Reshaping a minibinder against Imm1

A glutamine stands on a strand just past a pair of loop glycines in our target, the immunity protein Imm1 from Corallococcus. Every structure and outcome here comes from computation, and none has been confirmed by experiment.

The target reads: MRVISLSVDNRSGNRNREEETDEPTWEQVERAFQSLDARRHTMLTLEADEEDHGLIVGGGGGLYVVTVHRYPEIFTLTSAETDAGEAVRLTIGGQEGIFAKNLCVGVDQALLAMRRYFETCELERSMRWVAE

Our 89-residue starting binder reads: MKIKLNGPPIAIELEEEDGKVTVRPSIFRPSNKVTKTVPVKSIKDVRAKYEMTADETKATIEFEDGSKVEITFDKKTKEITIKVIKPKQ

Folding the sequences together gives this model.
Amino acid sequence: MRVISLSVDNRSGNRNREEETDEPTWEQVERAFQSLDARRHTMLTLEADEEDHGLIVGGGGGLYVVTVHRYPEIFTLTSAETDAGEAVRLTIGGQEGIFAKNLCVGVDQALLAMRRYFETCELERSMRWVAE
Amino acid sequence: MKIKLNGPPIAIELEEEDGKVTVRPSIFRPSNKVTKTVPVKSIKDVRAKYEMTADETKATIEFEDGSKVEITFDKKTKEITIKVIKPKQ
Repeated sequence: MRVISLSVDNRSGNRNREEETDEPTWEQVERAFQSLDARRHTMLTLEADEEDHGLIVGGGGGLYVVTVHRYPEIFTLTSAETDAGEAVRLTIGGQEGIFAKNLCVGVDQALLAMRRYFETCELERSMRWVAE
Repeated sequence: MKIKLNGPPIAIELEEEDGKVTVRPSIFRPSNKVTKTVPVKSIKDVRAKYEMTADETKATIEFEDGSKVEITFDKKTKEITIKVIKPKQ
């Protein structure tokens, strides 16, 4: 099992022109992640060669929601042992949402999870995941 | 006309045909076949508002006639429910 696709949304006004890269390199994935700004680019997707298996990163500007799906399982990366805390407003897939703060992560956690998934299509076990 | 609204973990497909809108939420393909039809004639510029907590994810769509569709994903049962809320007259 391996990552075969990278997608990033590209929004202008009410339009979205999804940008897709087949057989991405890690450098391409990392640049796409860095481009997330919660406005023009709000969602990054990695897809594996297995059906319904992938990773989604939403948000930007230092705060992200990271989800791994492998049908029927869905996992969301948690930021810490803190309680839910204040709700956080993020835009993902061009859609505004309110997210529990402990379900939002920073740059280092997001990158670590993405790297593990890119290399192995597995969860980064050094971090905590919540089953959805 | 067909549009797709993405917000993890719920993707929502809206399809308008003959004055009706079909709402198809999914937890990634092909996890769910729950649908609802709403008698609304336009889905232009429709957006969803998401609320994610430890217990559920909820997405709310408001149509131009004031009606709402509320989609709830229960994180313990893994069930999606759709509730149509009629506009106040």

Each candidate modifies the baseline, the best design so far, and all replacements are in the binder. At the outset, the binder has no reliably predicted placement on the target.

Judge K to F at position 49: does predicted binding drop? No, it climbs sharply. The complex becomes well defined, with this strand residue lying against target E96, G97 and I98. A flat ring probably suits the space over a glycine and beside an isoleucine better than a charged lysine. This becomes the baseline.

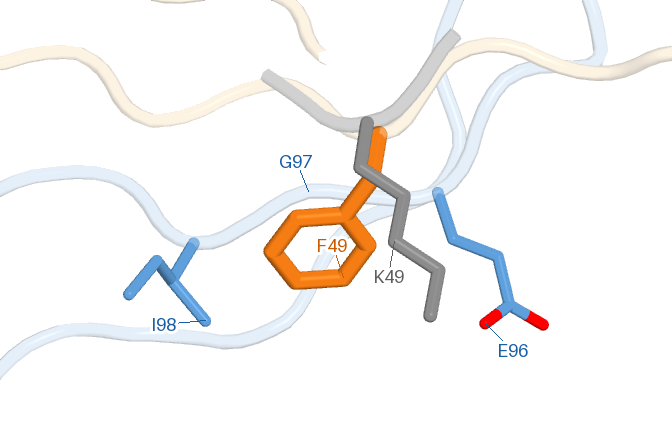
K to F at position 49 beside target E96, G97 and I98, with the old side chain gray, the new one orange and target residues blue. Each close-up shows one of several predicted models, with close polar atoms joined by dashes; the text follows the consensus of the predictions, so the two can differ.

With G to S at position 7 and R to G at position 29, would the modelled complex be more or less stable? More stable. In these loops, serine settles against target I92, which glycine only grazed, while the arginine's salt bridges to target E51 and D52 disappear. Those bridges are evidently dispensable, though neither replacement can claim the gain alone. Both are carried forward.

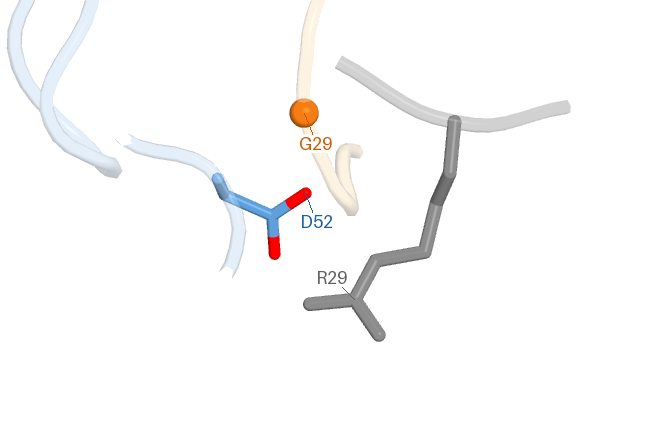
R to G at position 29 near target D52, with the old binder laid onto the new pose.

Consider A to G at position 48 with Y to Q at position 50. Do they raise, lower or preserve predicted binding? They lower it, so the baseline stays. On this strand, position 48 gives up its backbone hydrogen bond and packing with target Q95. The glutamine keeps the tyrosine's backbone pairing with target E96 and I98 and adds hydrogen bonds to the backbone of I92 and Q95, yet binder S7 loses I92.

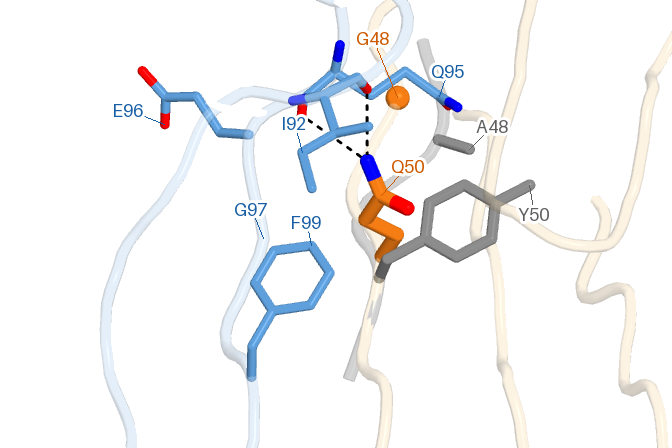
Y to Q at position 50 and A to G at position 48, with target I92, Q95, E96, G97 and F99.

How do M to E at position 1 and P to A at position 30 compare with the baseline? They probably match it, and are not adopted. Position 1 has no lasting target contact either way, and the loop alanine rests on target Y71 as proline did.

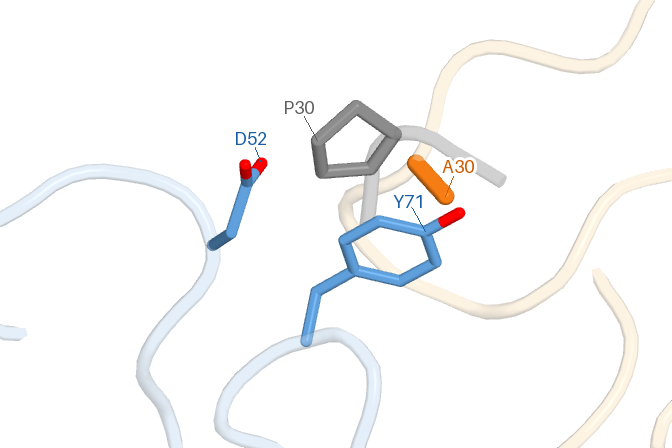
P to A at position 30, with target D52 and Y71.

Take L to F at position 5: does predicted binding drop? Yes, steeply, and we keep leucine. Either side chain in this loop touches target Q95, but binder D45 loses its hydrogen bond to target N14, and binder M52 leaves target T76. Perhaps the bulkier ring shifts the binder's seating.

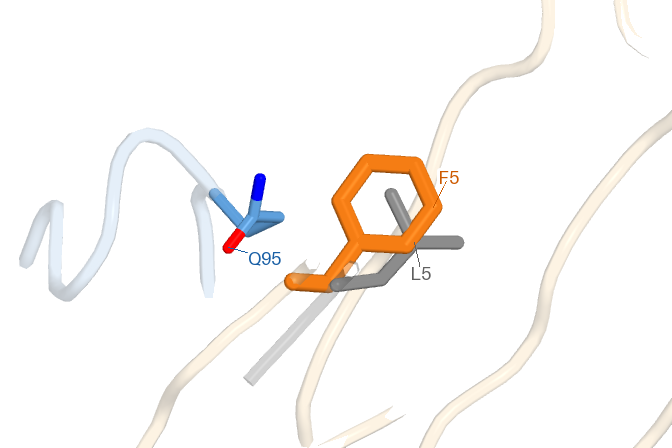
L to F at position 5 beside target Q95.

If P to A at position 30 and Y to Q at position 50 went in, would the modelled complex be more or less stable? Much less stable. Alanine still meets target Y71. Glutamine again bonds to the target backbone, but position 50 stops packing on target Q95, and binder S7, D45 and A48 lose their links to target I92, N14 and Q95. The alanine was tolerated earlier, so suspicion falls on the glutamine.

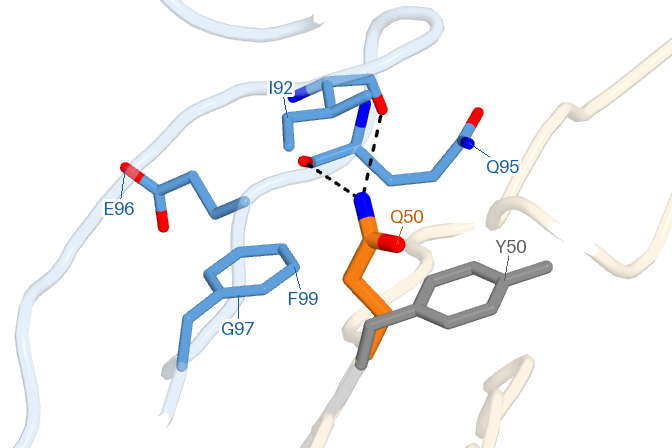
Y to Q at position 50, with target I92, Q95, E96, G97 and F99.

What do I to V at position 27 and Y to H at position 50 do to predicted binding? They lower it greatly, leaving no dependable placement. Before, the strand isoleucine lay against target I74 and the tyrosine against target Q95. Both side chains shrink, and we cannot separate their effects.

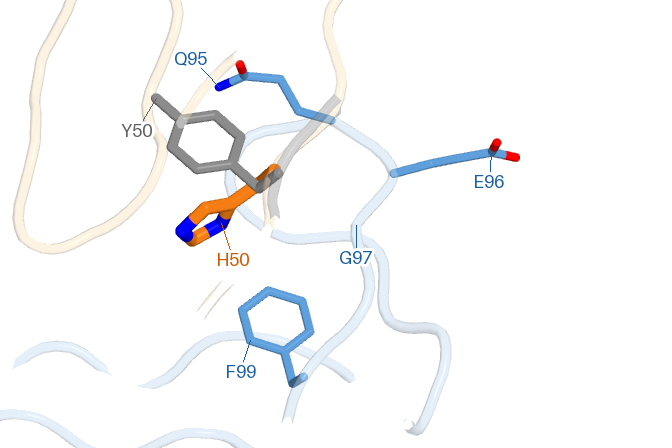
Y to H at position 50, with target Q95, E96, G97 and F99.

How does A to G at position 48 fare alone? It probably falls far below the baseline, and the placement again becomes uncertain. Alanine packed on target Q95 and hydrogen-bonded to it through the backbone. Glycine removes the methyl group and frees the backbone, which may loosen the strand that meets the target.

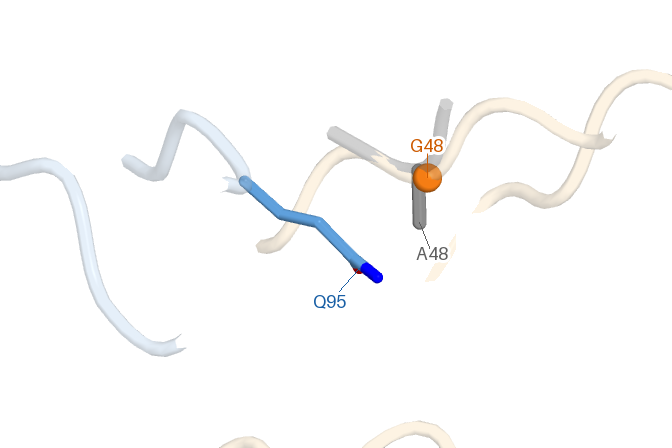
A to G at position 48 beside target Q95.

Judge P to A at position 30 with S to G at position 31: does predicted binding drop? No, it climbs. Position 30 now only brushes target Y71 and P72, and position 31 remains marginal. Binder P8 trades target I92 for M43, while binder P9 leaves target I74. A more flexible loop may let the binder resettle, though the contacts offer no clear explanation. The pair joins the baseline.

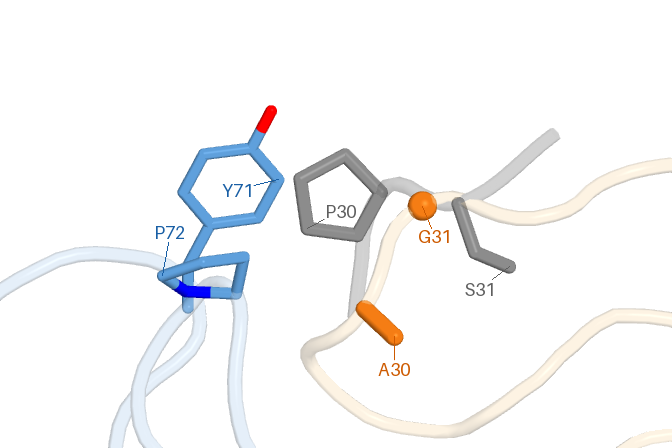
P to A at position 30 and S to G at position 31 near target Y71 and P72, with the old binder laid onto the new pose.

Would K to T at position 4 and Y to Q at position 50 make the modelled complex more or less stable? Far less stable. The strand lysine hardly reached target Q95, and threonine makes no lasting contact. Glutamine repeats its pattern, gaining bonds to the target backbone while binder S7, D45 and A48 lose theirs or their packing.

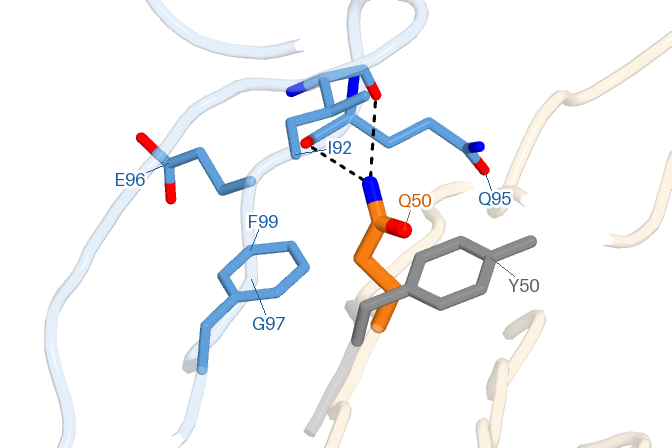
Y to Q at position 50, with target I92, Q95, E96, G97 and F99.

Consider E to L at position 51 with T to W at position 53. Where does predicted binding go? Far down. Leucine lies on target I98 as glutamate did. Tryptophan, further along the strand, spreads over target A84, E86, A87, F99 and A100, where threonine scarcely made contact. Meanwhile binder L5 and P8 lose target Q95 and M43, so new contact here may cost the fit elsewhere.

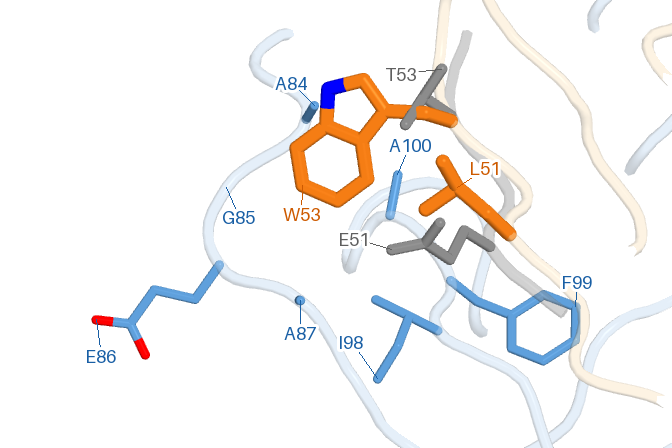
T to W at position 53 and E to L at position 51, with target A84 to A87 and I98 to A100.

How does L to F at position 5 compare with the present baseline? It probably underperforms by a wide margin. The ring still touches target Q95, but binder D45 again loses target N14, and binder S7 loses target I92. Fresh contacts with target I74 and E132 do not compensate.

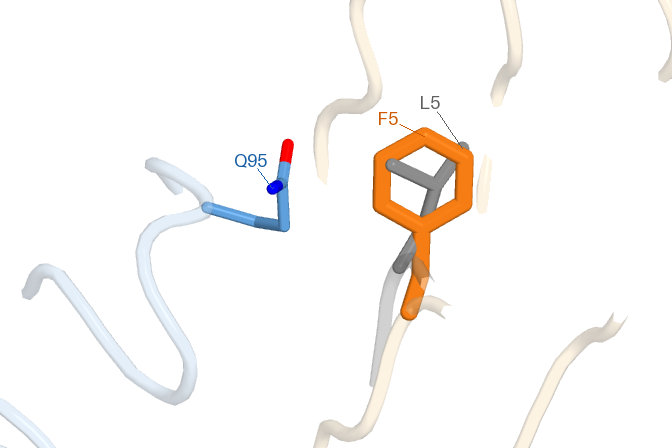
L to F at position 5 beside target Q95.

Take M to E at position 1 with Y to Q at position 50: does predicted binding drop? Yes, heavily. Position 1 stays clear of the interface. Glutamine touches target Q95 and F99 and bonds to the target backbone, but binder S7, D45 and A48 shed the same links as before. The tyrosine's ring seems to support an arrangement that extra hydrogen bonds cannot replace.

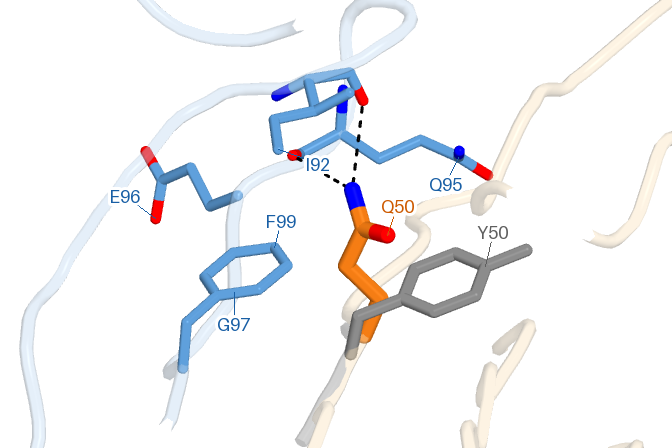
Y to Q at position 50, with target I92, Q95, E96, G97 and F99.

With K to T at position 4 and F to I at position 28, would the modelled complex be more or less stable? Much less stable. Position 4 loses its faint touch on target Q95. The loop isoleucine meets target I56 and H69 as phenylalanine did, but binder S7 and P8 leave target I92 and M43. A branched side chain may fill this spot less well than a ring, though the threonine could also be responsible.

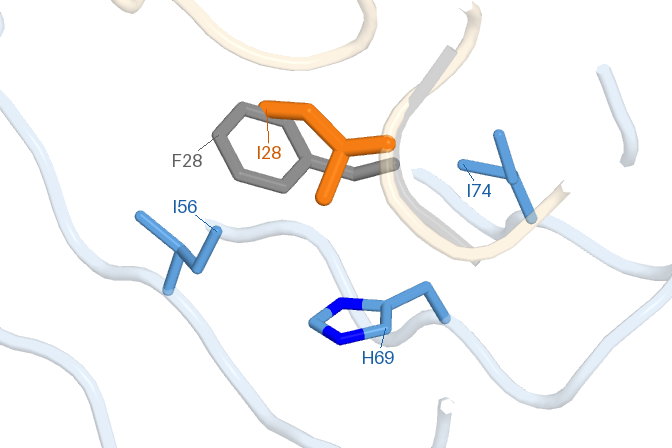
F to I at position 28, with target I56, H69 and I74.

Do L to F at position 5 and Y to Q at position 50 together raise, lower or preserve predicted binding? They lower it markedly. Phenylalanine stays on target Q95, while glutamine turns to target F99 and the backbone of I92. Binder D45 and A48 lose their hydrogen bonds, so neither replacement appears to rescue the other.

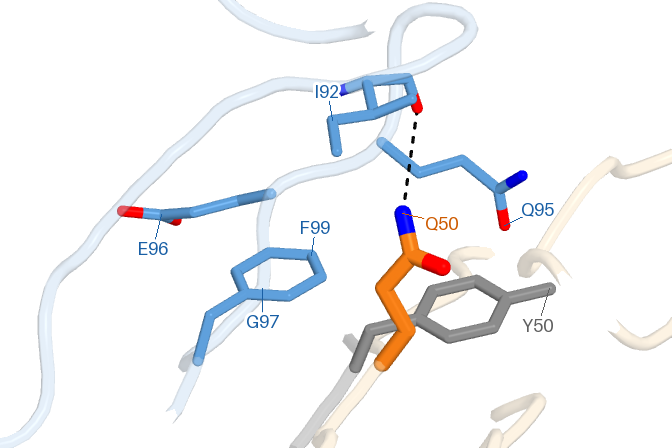
Y to Q at position 50, with target I92, Q95, E96, G97 and F99.

How do F to M at position 28 and A to L at position 48 measure up? They probably trail the baseline badly, with no trustworthy placement. The ring that covered target I56 and H69 is gone, and leucine may crowd target Q95, but the blame cannot be divided.

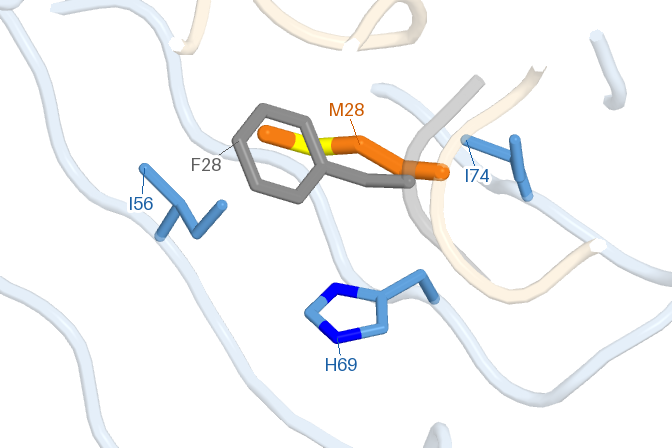
F to M at position 28, with target I56, H69 and I74.

The best design carries K to F at position 49, G to S at 7, R to G at 29, P to A at 30 and S to G at 31. It is predicted to bind far better than the start, with a confidently modelled interface.

Its sequence is: MKIKLNSPPIAIELEEEDGKVTVRPSIFGAGNKVTKTVPVKSIKDVRAFYEMTADETKATIEFEDGSKVEITFDKKTKEITIKVIKPKQ

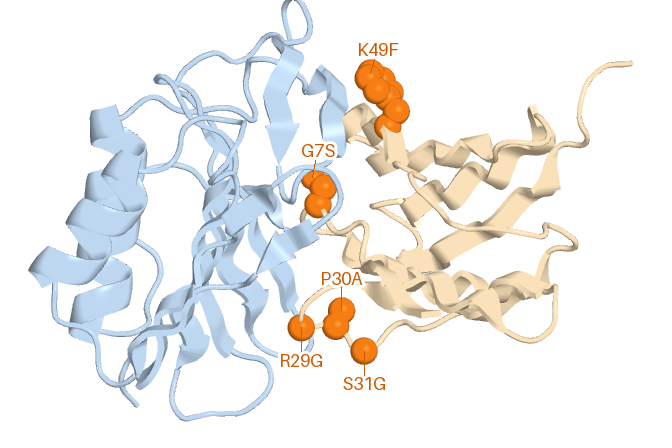
The whole final complex, with the target pale blue, the binder pale orange and side chains that differ from the start as orange spheres.

So what does this target want? The predictions favor a binder strand pairing its backbone with target E96, I98 and A100. Along it they favor alanine at position 48, phenylalanine at 49 over target E96 to I98, tyrosine at 50 against target Q95, and methionine at 52 against target T76, F99 and L103.

Around that strand, the favored design has leucine at position 5, serine at 7 on target I92, proline at 8 on target M43, I56 and T67, phenylalanine at 28, and small residues at 29 to 31 beside target Y71. Polar anchors complete it: binder D45 to target N14, binder R47 to the backbone of target G13, and binder K75 and K78 to target E132.

The predictions argue most directly against glycine at position 48 and phenylalanine at 5. From paired replacements only, they also discourage giving up the tyrosine at 50 or the phenylalanine at 28, and combining leucine at 51 with tryptophan at 53.